Q: The target is an archaeal uracil-DNA glycosylase, possibly just one domain, and the binder is a nanobody.

Target: MVECKWYRVCPIRRFVEEGKIERRWVEEYCLRDFRKCIRFQLEERGISHPDEMLPNGELREELSMRRHI

Starting nanobody: QVQLQESGGGLVQPGGSLRLSCAASGSIASIELVGWYRQPPGKQREWVATIASTGTLLYADSVKGRFAISRDNAKNTVYLQMNDLKPEDTAVYYCNAFKNRRNSWGQGTQVTVSS

Predicted starting complex, target first:
Amino acid sequence: MVECKWYRVCPIRRFVEEGKIERRWVEEYCLRDFRKCIRFQLEERGISHPDEMLPNGELREELSMRRHI
Amino acid sequence: QVQLQESGGGLVQPGGSLRLSCAASGSIASIELVGWYRQPPGKQREWVATIASTGTLLYADSVKGRFAISRDNAKNTVYLQMNDLKPEDTAVYYCNAFKNRRNSWGQGTQVTVSS
Repeated sequence: MVECKWYRVCPIRRFVEEGKIERRWVEEYCLRDFRKCIRFQLEERGISHPDEMLPNGELREELSMRRHI
Repeated sequence: QVQLQESGGGLVQPGGSLRLSCAASGSIASIELVGWYRQPPGKQREWVATIASTGTLLYADSVKGRFAISRDNAKNTVYLQMNDLKPEDTAVYYCNAFKNRRNSWGQGTQVTVSS
């Protein structure tokens, strides 16, 4: 099994484990074709990005930890 | 807090071009990511393109080769050049700025590609 080298520290894994997003995000990106994941592409370049950005670039804003939003 | 205003939308025939602008209320050089998103009729908002403060450019597969994102730091504006437009590109286009762990959205501009 080929997994994304960032998998163990990625918010996507945590959100799936907490039941906040569908397991398919991990199954289709993190544990399969992780090079298509936008989070992976940004992380490999050292570029900061939101925790709530899904592997396809979607912003799932209900996952944000901001109190005043 | 970053304030964003999109412009440049309109009605265009298939194969045509439009350039969208996203004007920011401050220095865009300090904004970590500026992205374009779109929401087609009856569908969820989807990512289109991103330009990072480093100058890195990223594109969704559906627009790669047809769209080009760029910025002008002097005008505090990010552009989306859209070429070879197709009916499926019809959507409200939104600009998003990510800075200091916060996202800011513009109000959107309508792009309609129809014969």

How does this design sit?

A: It uses its CDR loops and its framework. With each chain numbered sequentially, binder Leu33, Ala52, Thr56 and Leu58 gather around target Leu42 and Ile47, while binder Phe98 lies against target Ser48, His49 and Pro50. Framework Tyr37, Trp47 and Trp105 cover target Ile38, Gly57, Leu59 and Glu61. All structures and outcomes here come from computation, not experiment.

Q: What happens with Asn96 to Pro and Asn103 to Gln, both in the binder's CDR3?

A: Predicted binding is greatly reduced. Asn103 originally hydrogen-bonds to target Glu52, and Asn96 grazes target Leu59, but the variant cannot be placed reliably. Proline may distort the loop's base, though the two effects cannot be separated.

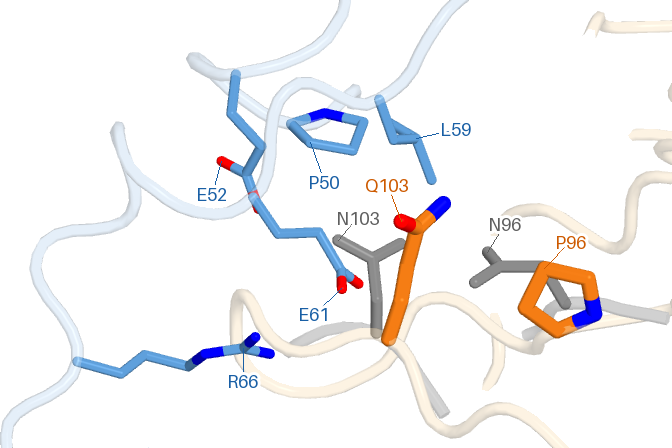
Asn96 to Pro and Asn103 to Gln overlaid on the earlier pose, with old side chains gray, new ones orange and target residues, including Glu52 and Leu59, blue. Here and below, any dashes link polar atoms that lie close in one sampled model; the text follows the consensus of the predictions, so the two can differ.

Q: And Ala52 to Phe, in CDR2?

A: This variant is predicted to bind worse. Alanine rests against target Ile47, and with phenylalanine the binder's placement becomes uncertain. The ring may be too large for the space.

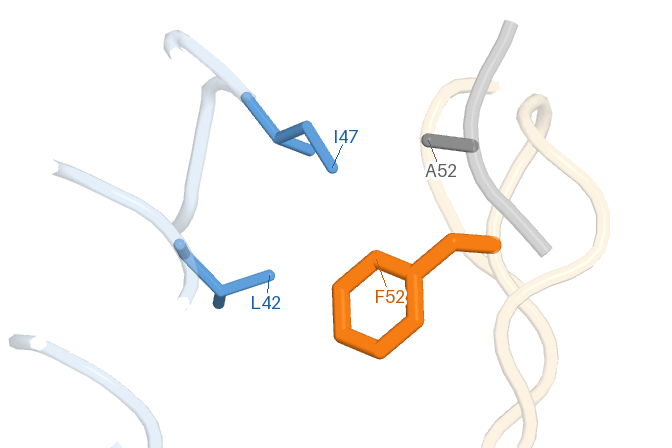
Ala52 to Phe beside target Leu42 and Ile47.

Q: What about Leu58 to Ser, in the same loop?

A: Predicted binding is essentially unchanged. Leucine's contact with target Leu42 gives way to a hydrogen bond from serine to the backbone of target Asn56. The binder shifts, and its Tyr37 switches its backbone partner from target Gly57 to Leu59. Gains may offset losses, and the starting design stays.

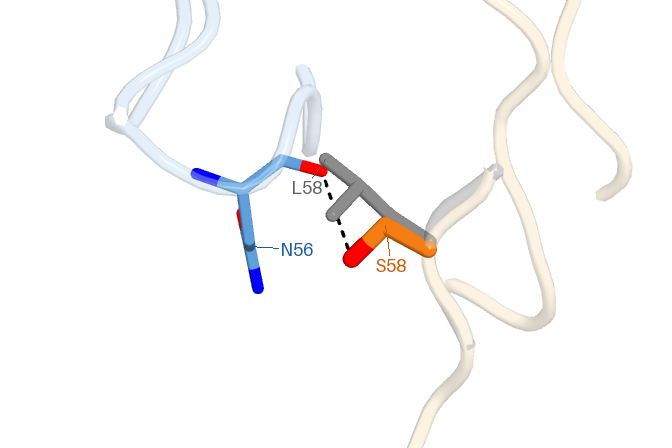
Leu58 to Ser near target Asn56, with the old binder overlaid on the new pose.

Q: How do Phe98 to Ile and Arg101 to Pro fare together in CDR3?

A: Predicted binding is weaker. Isoleucine keeps target Pro50 and reaches Leu59, but gives up Ser48 and His49. Proline settles against target Arg66, while binder Asn103 trades its hydrogen bond with target Glu52 for one with Glu61. Either edit could be responsible.

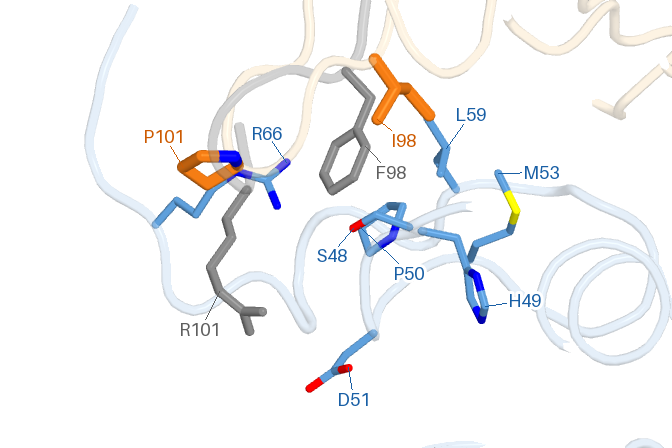
Phe98 to Ile and Arg101 to Pro, with target residues including Ser48, His49, Pro50, Leu59 and Arg66.

Q: What does Leu57 to Ile do in CDR2?

A: Predicted binding is improved, making this the best design so far. Neither side chain touches the target consistently, but neighboring binder Leu58 gains contact with target Gln41. Isoleucine branches closer to the backbone and may adjust the loop, so the benefit is probably indirect.

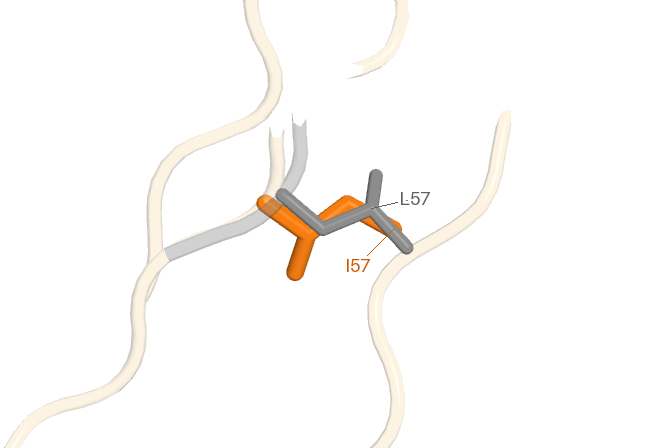
Leu57 to Ile, with no target residue near enough to draw.

Q: With Ile57 carried forward, what about Phe98 to Trp?

A: Predicted binding stays about level, so phenylalanine remains. Tryptophan still lies against target His49 and Pro50, and it hydrogen-bonds to Ser48. Either aromatic side chain seems to suit this loop, and the new bond brings no clear advantage.

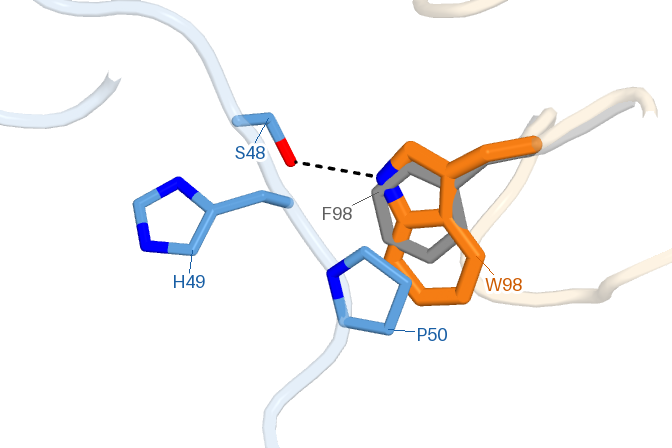
Phe98 to Trp beside target Ser48, His49 and Pro50.

Q: And Glu32 to Tyr, in CDR1?

A: The variant is predicted to bind worse than the best design so far. Glutamate only brushes target Ser48, whereas tyrosine rests against it. That closer contact does not explain the decline.

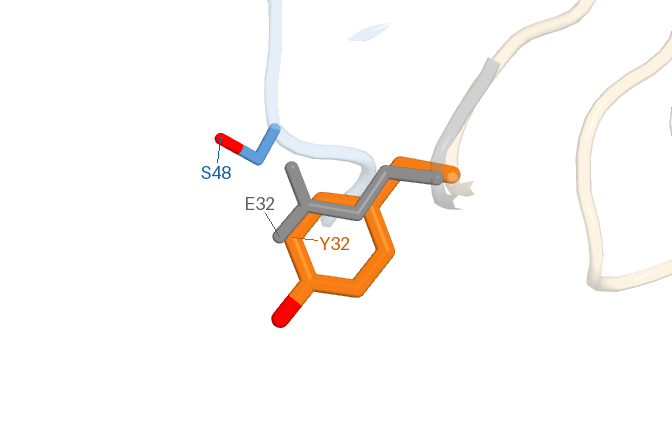
Glu32 to Tyr next to target Ser48.

Q: What comes of Asn96 to Trp?

A: Predicted binding is stronger, and the edit is kept. Where asparagine hardly reaches target Leu59, tryptophan spans Pro50, Met53 and Leu59. Its broad ring plausibly covers a hydrophobic patch that was underused. Binder Leu58 also gains target Ile38, and binder Asn103 adds a hydrogen bond to target Glu61.

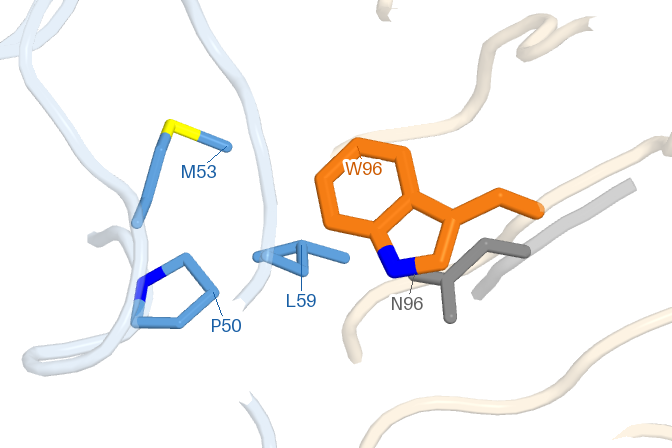
Asn96 to Trp with target Pro50, Met53 and Leu59.

Q: On the design with Ile57 and Trp96, what about Leu33 to Glu in CDR1 with Leu58 to Phe?

A: Predicted binding is far weaker. Leu33 normally meets target Leu42, Ile47 and His49, and Leu58 meets target Ile38, Gln41 and Leu42. The variant has no dependable arrangement. A charge on this largely hydrophobic surface could be costly, as could the bulkier ring.

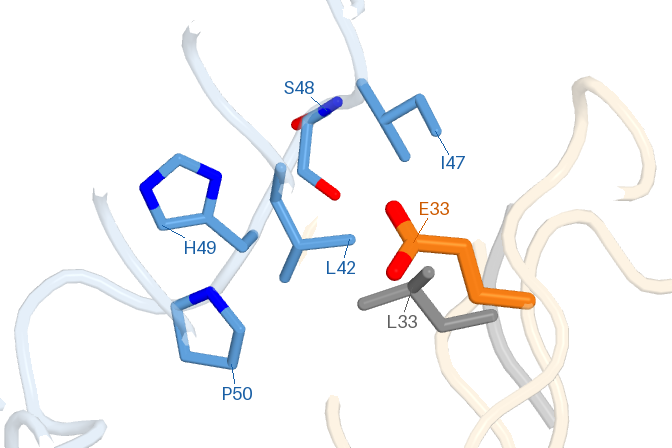
Leu33 to Glu overlaid on the earlier pose, near target Leu42, Ile47 and His49.

Q: How does Phe98 to Ala fare?

A: It reduces predicted binding. Alanine retains target Pro50 but loses Ser48 and His49, presumably because a methyl group cannot stretch along the loop as a ring does.

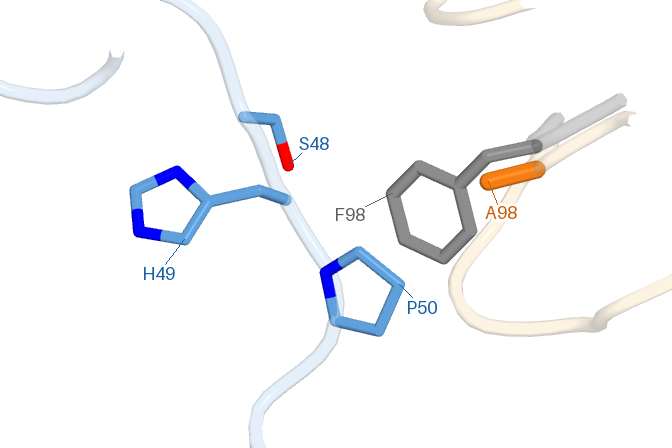
Phe98 to Ala beside target Ser48, His49 and Pro50.

Q: And Phe98 to Thr?

A: Predicted binding is weaker here too. Again only the contact with target Pro50 survives, suggesting that a small branched side chain with a hydroxyl cannot replace the aromatic surface.

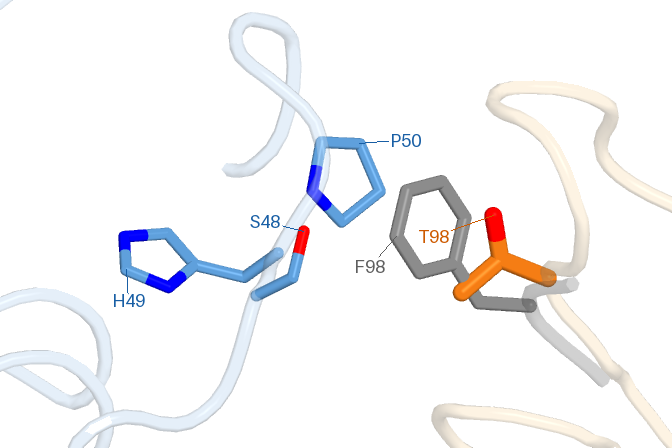
Phe98 to Thr beside target Ser48, His49 and Pro50.

Q: What about Ala52 to Leu together with Leu58 to Phe?

A: This variant is predicted to bind much worse. Binder residue 52 moves from target Ile47 to Leu42, and residue 58 keeps only target Ile38. Binder Leu33 and Thr56 both lose target Ile47, and Thr56 also loses target Arg45. The combined bulk may push CDR2 out of place.

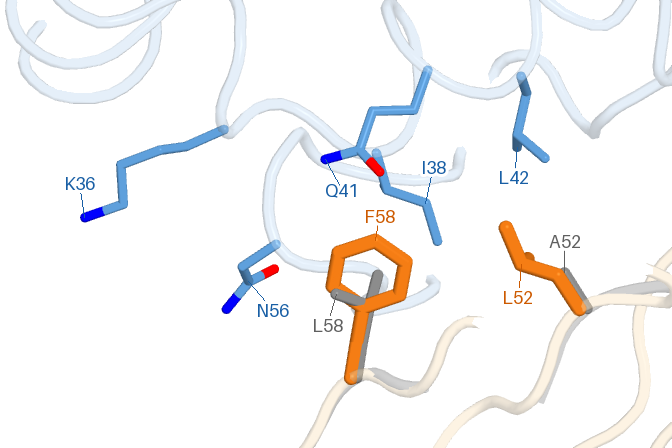
Ala52 to Leu and Leu58 to Phe near target Ile38, Gln41 and Leu42, with the old binder overlaid on the new pose.

Q: What happens with Thr56 to Val in CDR2, plus Phe98 to Trp?

A: Predicted binding is improved, and both edits join the best design so far. Valine swaps a hydroxyl for a methyl while keeping target Arg45 and Ile47, and tryptophan keeps target Ser48, His49 and Pro50. Binder Asn103 now rests against target Glu61, while binder Leu33 loses target Ile47. Tryptophan alone made little difference earlier, but that design lacked Trp96, so valine cannot take sole credit.

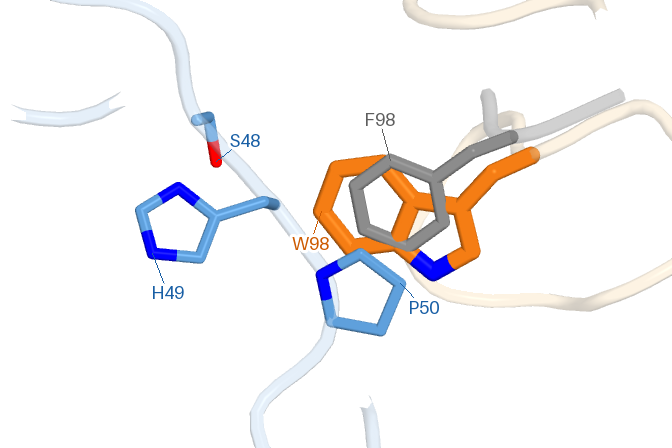
Phe98 to Trp with target Ser48, His49 and Pro50.

Q: From there, what does Trp96 to Met do?

A: Predicted binding is sharply reduced. Methionine holds target Leu59 but loses Pro50 and Met53. Being hydrophobic seems insufficient here without the ring's breadth.

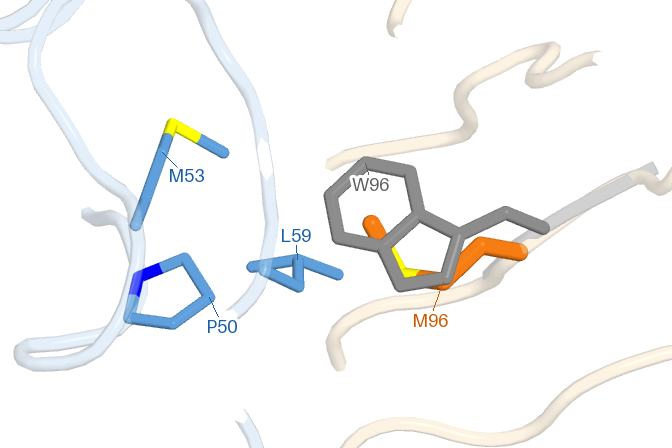
Trp96 to Met near target Pro50, Met53 and Leu59.

Q: And Ala52 to Lys?

A: Predicted binding is much weaker, and no trustworthy placement emerges. Alanine's spot against target Ile47 probably accommodates neither lysine's length nor its charge.

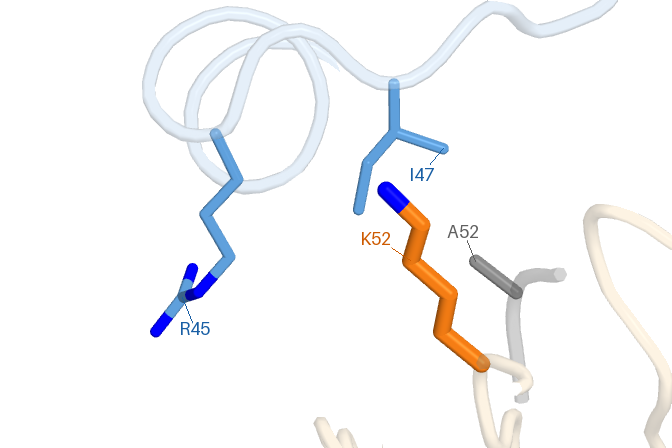
Ala52 to Lys beside target Arg45 and Ile47.

Q: What about Trp96 to Asn, restoring the starting residue?

A: That variant is predicted to bind worse. Asparagine loses target Pro50 and Met53 and only skims Leu59, which supports a role for the ring. The contacts do not explain why methionine costs more.

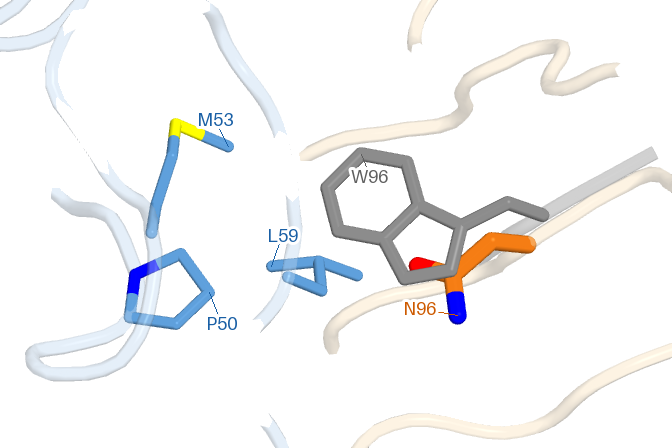
Trp96 to Asn near target Pro50, Met53 and Leu59.

Q: How do Thr50 to Ser in CDR2 and Trp98 to Phe fare together?

A: Predicted binding is reduced. Serine loses threonine's light touch on target Ile38, while phenylalanine meets the same target residues as tryptophan. Elsewhere, binder Leu33 loses target His49 and binder Glu32 gains target Ser48. Smaller side chains may loosen the fit, but neither edit can be singled out.

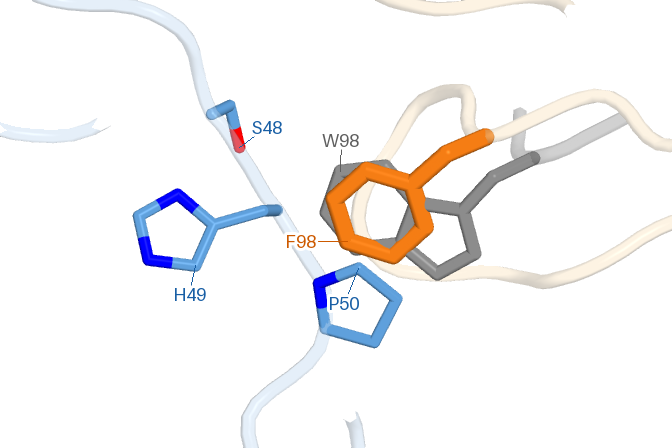
Trp98 to Phe beside target Ser48, His49 and Pro50.

Q: Which design is best overall?

A: The one carrying Thr56 to Val, Leu57 to Ile, Asn96 to Trp and Phe98 to Trp. It is predicted to bind far better than the start, with a confidently modelled interface.

Final nanobody: QVQLQESGGGLVQPGGSLRLSCAASGSIASIELVGWYRQPPGKQREWVATIASTGVILYADSVKGRFAISRDNAKNTVYLQMNDLKPEDTAVYYCWAWKNRRNSWGQGTQVTVSS

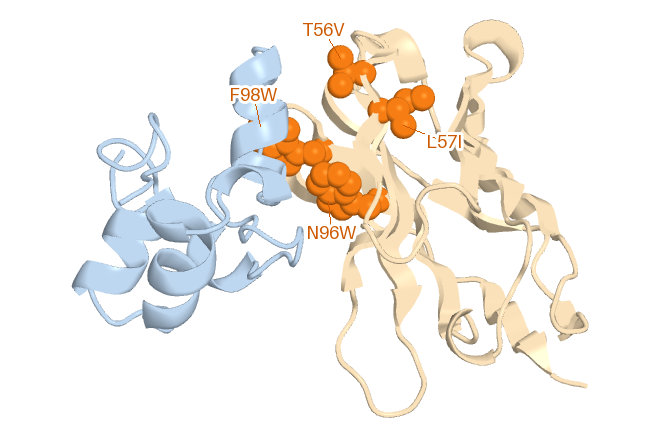
The final complex, with the target pale blue, the binder pale orange and side chains that differ from the start as orange spheres.

Q: What does this target want from a binder?

A: The predictions favor broad aromatic side chains in CDR3: tryptophan at binder position 96, over target Pro50, Met53 and Leu59, and tryptophan or phenylalanine at 98, along target Ser48, His49 and Pro50. Near target Ile47 they favor a small Ala52, with Val56 alongside and Ile57 apparently helping indirectly. Binder Leu33 and Leu58 add nonpolar contact, although serine at 58 is tolerated in the starting design.

Framework Tyr37, Trp47 and Trp105 also carry the modelled interface but are never varied, and binder Asn103 hydrogen-bonds to target Glu52 and Glu61.

The predictions argue against large residues at binder position 52, smaller nonaromatic ones at 96 or 98, and tyrosine at 32. Proline at 96, glutamate at 33 and phenylalanine at 58 also look unfavorable, though each appears only alongside another edit.